A lone tryptophan, set in a loop near the amino terminus, is the most distinctive residue of the site examined here. It belongs to a putative addiction module antidote protein from bacteria, whose adjoining helices mix small nonpolar residues with acidic ones.

Target sequence: METKMRKAAKWDASEHLATEEEMAAYLNAALEDGDTSVIATALGDIARAKGMTQLSKETDITRDGLYKELSLTGNPSFDTVQKAIRAFGLKLDAETAAV

The starting design is a helical minibinder of 72 residues: MKLVKKIFKKIKKATGNHPEFDKNLKKLEKNLGSKDEAIKELINLEKVARDYGLEDDIKKRIKILRKIVKKQ

The two are predicted to dock like this:
Amino acid sequence: METKMRKAAKWDASEHLATEEEMAAYLNAALEDGDTSVIATALGDIARAKGMTQLSKETDITRDGLYKELSLTGNPSFDTVQKAIRAFGLKLDAETAAV
Amino acid sequence: MKLVKKIFKKIKKATGNHPEFDKNLKKLEKNLGSKDEAIKELINLEKVARDYGLEDDIKKRIKILRKIVKKQ
């Protein structure tokens, strides 16, 4: 039970954050760091895992725009961030910071 | 641990041409079963990435992975 599915799973595991749970955990880890560039990197990783063409359709943002805004050096508008997070099947939430 | 392995593979794929970094990635892979050892290797991997001038997105992904491992 170890290798046939493993080749397909290896491809998925190396390229994709495939479930909303995985996407949330990844994004939340970046948010805990608090560095804007780390957060933008996480958003870009999730976007590529979902598929930029699919994300473009769901957000009504062009593929080129998504690539530019969710790049390492991008500074995505909050509108882009919120649309992307919603398209991931996630929502933004605010909690008090732990001491 | 499924998410940790997925992120690890993504980092590994992104760095493909750095033999010294790959050596340290393999060391991390061996230690993913021990939280404390994985964190030590991730800190070392962040240092190696900095020392070899790897792209900032790789360094940021290593930070995210360390945070995920720490919460395990």

No binding measurements enter this account; every structure and outcome is predicted. Each mutant carries substitutions in the best binder so far, called the reference.

## Mutant 1: positions 6, 10 and 64

Lysine 6 to alanine and lysine 10 to methionine in helix 1 accompany isoleucine 64 to glutamate in helix 4. The starting design has no reliable placement on the target, so the original contacts are unknown. Against this reference, predicted binding is weaker. The mutant cannot be placed reliably either, which leaves the decline unexplained.

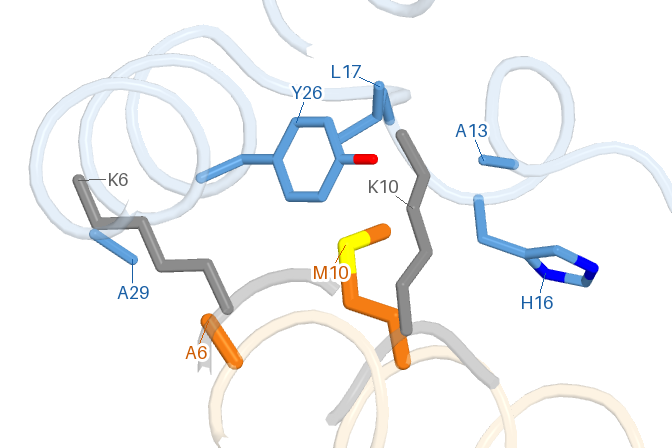
Lysine 10 to methionine and lysine 6 to alanine near target His16 and Tyr26, with the old binder overlaid on the new pose (old side chains gray, new orange, target residues blue). Here and below, any dashes link polar atoms that lie close in one sampled model; a bond that most other predictions lack is treated as absent in the text.

## Mutant 2: position 60

Lysine 60 to tyrosine alters a helix 4 residue with no assignable contacts. The prediction marks this as probably a better binder, and it becomes the reference. A defined pose emerges, with Tyr60 against target Ser37, Val38, Thr41 and Leu72. A broad ring plausibly settles on this uncharged patch more readily than a flexible lysine.

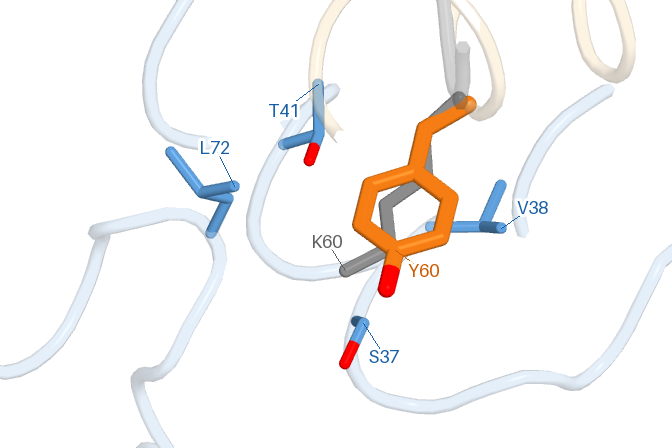
Lysine 60 to tyrosine, with target Ser37, Val38, Thr41 and Leu72.

## Mutant 3: position 60

Tyrosine 60 to arginine replaces the ring covering that patch. Predicted affinity is compromised, and tyrosine stays. Arginine touches the same target residues, adding hydrogen bonds to Ser37 and the Leu72 backbone. The binder shifts, forming salt bridges from its Lys10 and Lys63 to target Glu15 and Asp33, respectively. These apparent gains do not explain the decline.

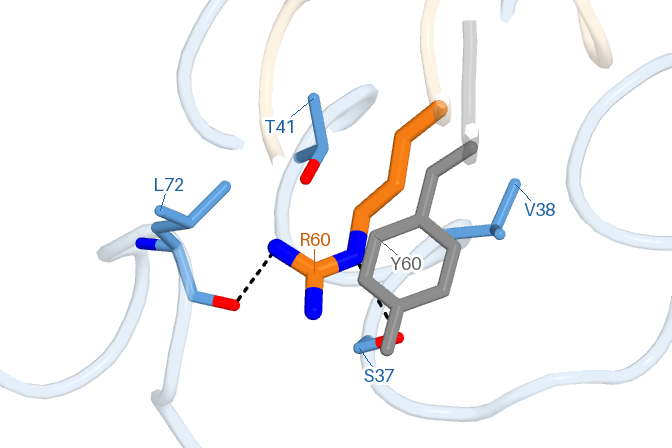
Tyrosine 60 to arginine, beside target Ser37 and Leu72.

## Mutant 4: position 64

Isoleucine 64 to leucine changes a side chain nestled among target Tyr26, Ala30, Val38 and Ala42. Following this substitution, the binder is expected to bind far less tightly than the reference. Its pose is no longer defined. Since the two residues are isomers, this hydrophobic hollow seems sensitive to where the side chain branches.

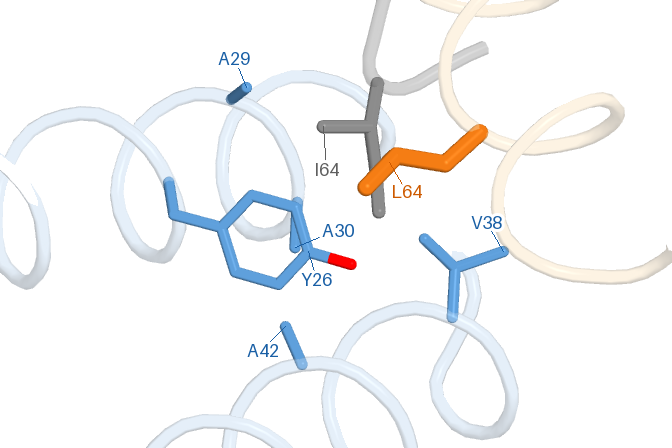
Isoleucine 64 to leucine, among target Tyr26, Ala30, Val38 and Ala42.

## Mutant 5: positions 6, 56 and 64

Lysine 6 to histidine, aspartate 56 to methionine and isoleucine 64 to valine come together. Lys6 forms a salt bridge with target Glu22, Asp56 grazes target Leu72, and Ile64 fills the hollow. Relative to the reference, modelled binding is far weaker, and no dependable pose remains. Losing the charge pair or underfilling the hollow could contribute, but neither effect is isolated.

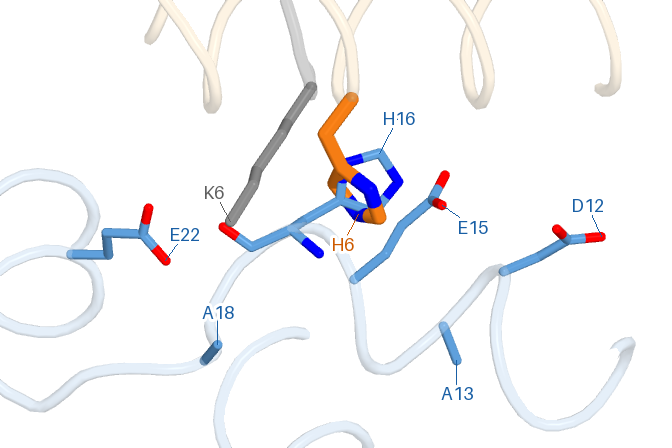
Lysine 6 to histidine, overlaid on the earlier pose near target His16 and Glu22.

## Mutant 6: positions 56, 57 and 61

The substitutions are aspartate 56 to leucine, aspartate 57 to asparagine and arginine 61 to methionine. Both aspartates brush target Leu72, while Arg61 meets target Thr41 and pairs with Asp45, close to the target's like-charged Arg48. This is probably a much worse binder, by prediction, and its placement becomes uncertain. Removal of the salt bridge is a plausible cause, although the other changes may share responsibility.

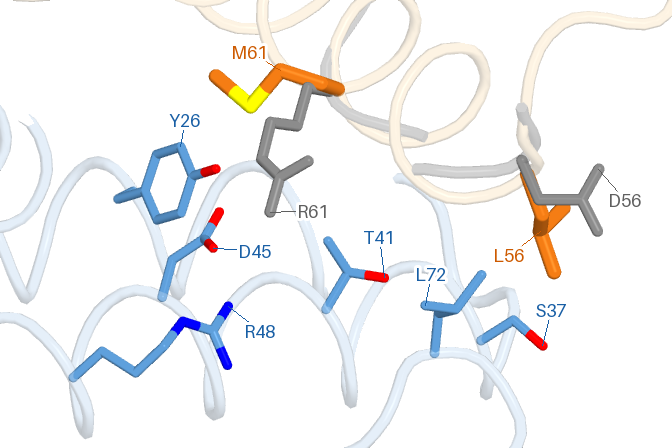
Arginine 61 to methionine and aspartate 56 to leucine, overlaid on the earlier pose with target Asp45, Arg48 and Leu72.

## Mutant 7: positions 11, 63 and 68

Isoleucine 11 to leucine, in helix 1, joins lysine 63 to arginine and isoleucine 68 to leucine, in helix 4. Ile11 has no consistent partner, Lys63 skims target Asp33 and Val38, and Ile68 rests on target Tyr26 and Ala29. Predicted affinity is greatly improved, and all three substitutions enter the reference.

In a shifted pose, Leu11 reaches the target's tryptophan, Trp11, Arg63 forms a salt bridge with target Asp33, and Leu68 covers target Ala25 and Ala29. Binder Leu3 and Ile7 also gain contact with target His16, and Ile7 with Trp11. These conservative changes may let both helices seat together, though none can be credited alone.

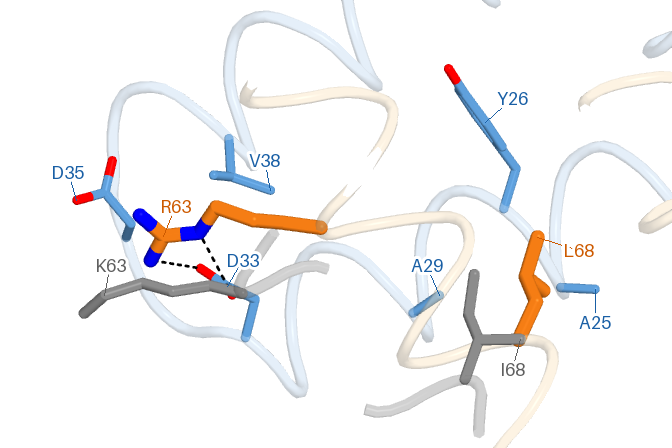
Isoleucine 68 to leucine and lysine 63 to arginine, with target Ala25, Ala29, Asp33 and Val38.

## Mutant 8: position 7

Isoleucine 7 to serine affects a helix 1 residue lying against target Trp11, His16 and Tyr26. With this change, the binder is predicted to hold the target much less tightly. Serine retains only Trp11, and packing is lost from binder Lys10 and Ile58. A small polar side chain probably cannot fill the space between these aromatic rings.

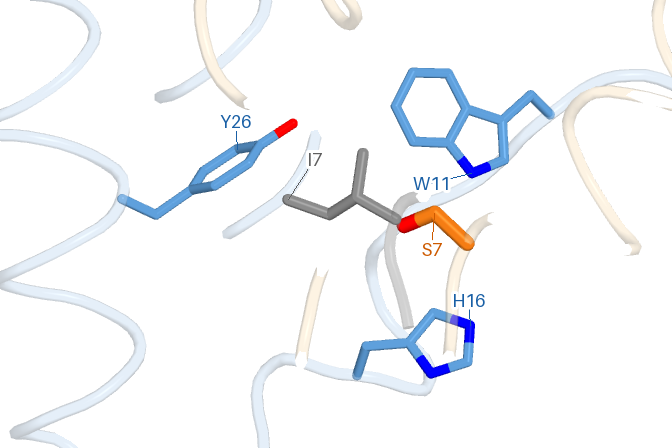
Isoleucine 7 to serine, with target Trp11, His16 and Tyr26.

## Mutant 9: positions 2, 52 and 60

Lysine 2 to arginine (helix 1) and tyrosine 52 to leucine (helix 3) accompany tyrosine 60 to arginine. Only Tyr60 steadily touches the target, at the patch around Val38. Compared with the reference, predicted binding is about equivalent, and nothing is carried forward. Positions 2 and 52 remain uninvolved, while Arg60 covers most of the patch and hydrogen-bonds to the backbone of target Leu72. Arginine's earlier cost may therefore depend on the surrounding sequence.

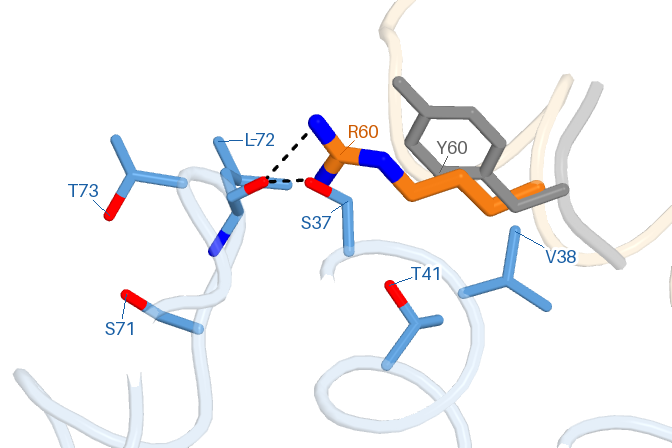
Tyrosine 60 to arginine, with target Ser37, Val38, Thr41 and Leu72.

## Mutant 10: position 68

Leucine 68 to phenylalanine enlarges the residue over target Ala25 and Ala29. The computed verdict is probably a far worse binder. The ring lies against target Ala25 and Tyr26, and the pose moves: binder Leu3 and Lys6 leave target His16, and the salt bridge to target Glu22 breaks. The extra bulk on helix 4 appears to displace helix 1.

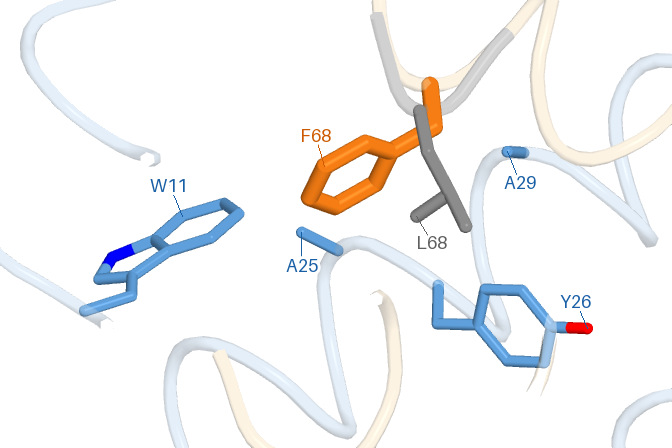
Leucine 68 to phenylalanine near target Ala25, Tyr26 and Ala29, with the old binder overlaid on the new pose.

## Mutant 11: position 10

Lysine 10 to alanine shortens a side chain that touches target Trp11 and Asp12 and pairs with Glu15. Predicted affinity is essentially unaltered, and the reference stands. Alanine keeps only the Trp11 contact, and a backbone hydrogen bond between binder Lys13 and target Ala9 disappears. The lost salt bridge apparently contributes little, perhaps because water competes for both charges.

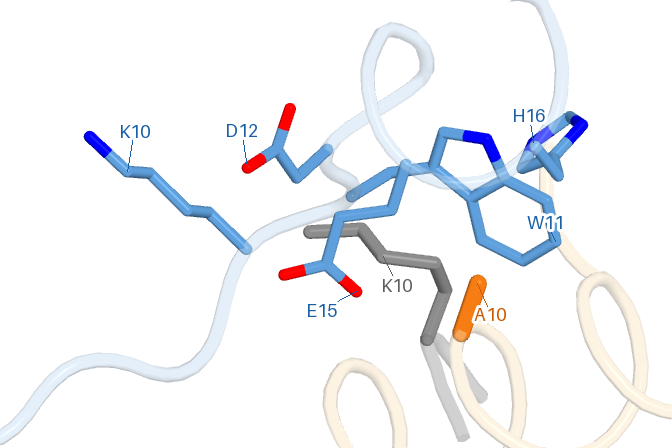
Lysine 10 to alanine, with target Trp11, Asp12 and Glu15.

## Mutant 12: positions 16, 57 and 60

Glycine 16 to tryptophan combines with aspartate 57 to serine and tyrosine 60 to glutamine. Gly16, in a binder loop, grazes target Lys7 and Ala8; Asp57 contacts target Leu72, and Tyr60 occupies its usual patch. After these changes, the binder is expected to bind about as tightly as the reference, which is retained. The new tryptophan finds no lasting partner, Ser57 keeps Leu72, and Gln60 keeps target Ser37, Val38 and Thr41. An aromatic ring at position 60 thus seems dispensable in this setting.

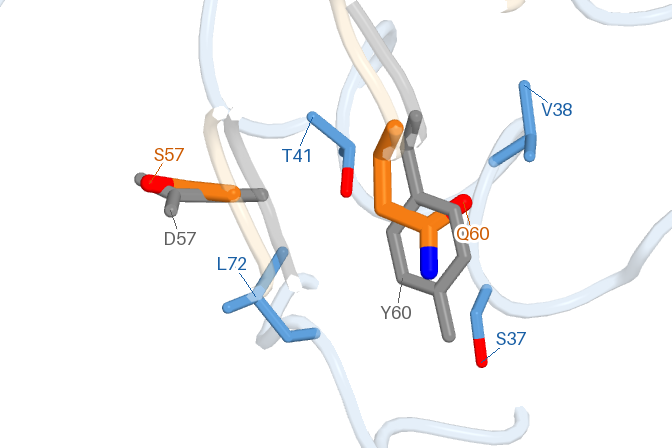
Tyrosine 60 to glutamine and aspartate 57 to serine, with target Ser37, Val38, Thr41 and Leu72.

## Mutant 13: position 71

Lysine 71 to leucine modifies the end of helix 4, which lightly touches target Asn28 and Ala29. Against the reference, computed binding is roughly equivalent, so lysine stays. Leucine rests on target Ala29 and Glu32, and binder Lys70 pairs with that glutamate. These contacts may be too peripheral to matter much.

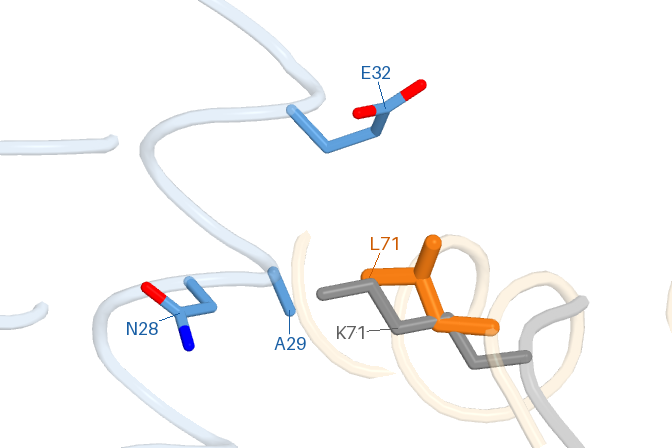
Lysine 71 to leucine, with target Asn28, Ala29 and Glu32.

## Mutant 14: position 63

Arginine 63 to histidine replaces a residue that pairs with target Asp33 and lies against Val38. The prediction points to a much worse binder, with no trustworthy placement. Histidine is shorter and mostly neutral, so it probably cannot sustain the salt bridge.

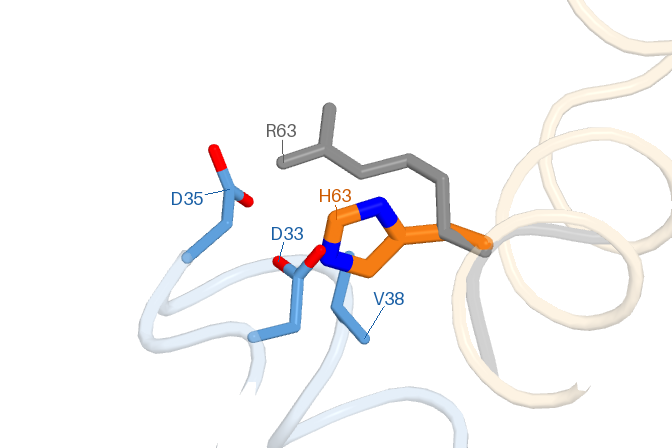
Arginine 63 to histidine, overlaid on the earlier pose with target Asp33, Asp35 and Val38.

## Mutant 15: positions 57, 67 and 71

Aspartate 57 to leucine, lysine 67 to glutamine and lysine 71 to arginine all fall in helix 4. Asp57 touches target Leu72, Lys67 meets target Ala29, Glu32 and Asp33, and Lys71 brushes target Asn28 and Ala29. Predicted affinity is improved, and this mutant becomes the reference.

Leu57 spans target Thr41 and Leu72, Gln67 keeps the same partners, and Arg71 settles on target Asn28 and Ala29 while pairing with Glu32. Target Thr41 exchanges binder Arg61 for Ile64, and binder Leu68 reaches target Tyr26. Added nonpolar packing and the new salt bridge may both help, but their shares cannot be separated.

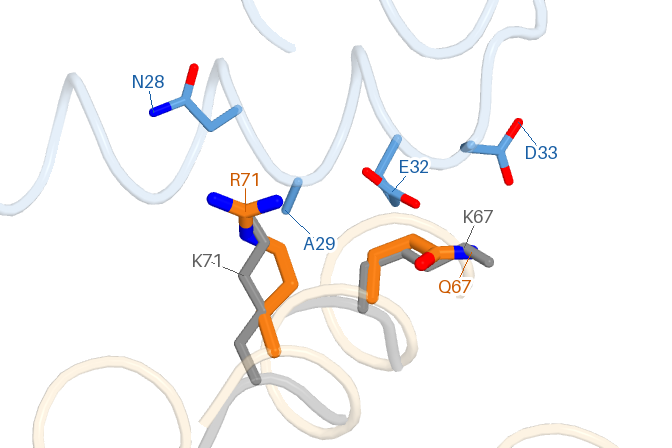
Lysine 67 to glutamine and lysine 71 to arginine, with target Asn28, Ala29, Glu32 and Asp33.

## Mutant 16: positions 10, 63 and 71

Lysine 10 to histidine, arginine 63 to lysine and arginine 71 to phenylalanine replace the partners of target Glu15, Asp33 and Glu32, respectively. Following these substitutions, the binder is predicted to bind far less tightly. Each position keeps some packing but loses its salt bridge, and binder Leu57 leaves target Thr41 and Leu72. Since alanine is tolerated at position 10, the arginines are the likelier losses to matter, though this remains an inference.

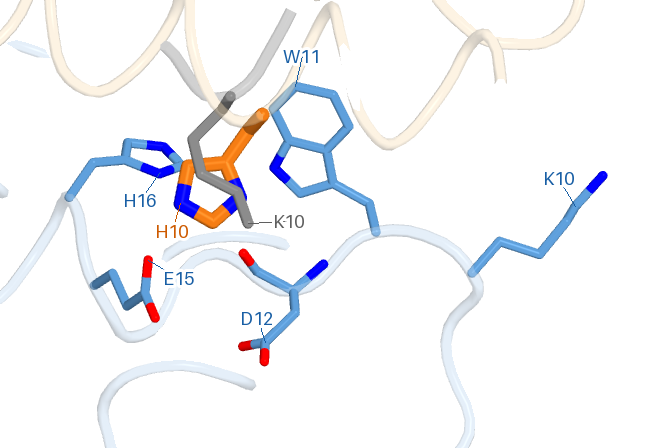
Lysine 10 to histidine, with target Trp11, Asp12 and Glu15.

## Mutant 17: positions 6, 60 and 61

Lysine 6 to histidine joins tyrosine 60 to serine and arginine 61 to glycine. Lys6 touches target His16 and pairs with Glu22, Tyr60 covers its patch, and Arg61 touches target Trp11 and pairs with Asp45. As modelled, this is probably a far worse binder, and it lacks a settled pose. Lost charge pairs, reduced packing and glycine's tendency to loosen helices could all contribute.

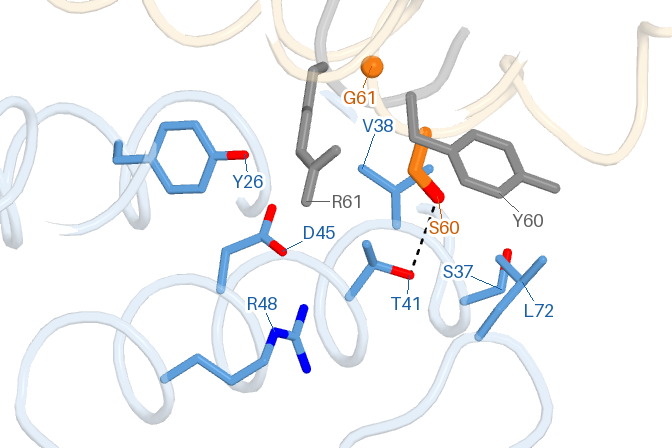
Tyrosine 60 to serine and arginine 61 to glycine, overlaid on the earlier pose with target Val38, Thr41, Asp45 and Leu72.

## The resulting interface

Mutant 15 is the best design overall, with a confidently modelled interface and far better predicted binding than the start. It carries Leu11, Leu57, Tyr60, Arg63, Gln67, Leu68 and Arg71.

Final sequence: MKLVKKIFKKLKKATGNHPEFDKNLKKLEKNLGSKDEAIKELINLEKVARDYGLEDLIKYRIRILRQLVKRQ

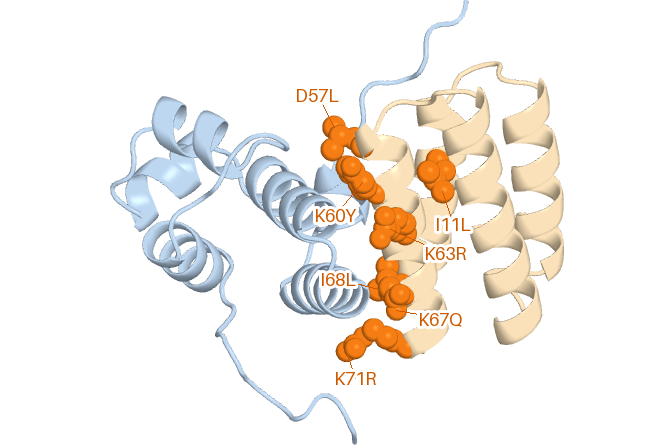
The final complex, with the target pale blue, the binder pale orange and side chains that differ from the start as orange spheres.

The predictions favor a binder that presents closely fitted aliphatic side chains from helices 1 and 4. Binder Ile7 and Leu11 meet target Trp11, Ile64 fills the hollow beside target Tyr26, and Leu68 covers target Ala25 and Ala29. Leu57 and Tyr60 extend the surface toward target Leu72, although position 60 accepts arginine or glutamine in some combinations.

Around this core, the predictions favor positive charges facing the target's acids. The clearest case is binder Arg63 against target Asp33. Support for binder Lys6, Arg61 and Arg71 comes only from combined substitutions, and the charge at position 10 appears dispensable. The changes to avoid are a small polar residue at 7, altered branching at 64, a bulky ring at 68 and histidine at 63.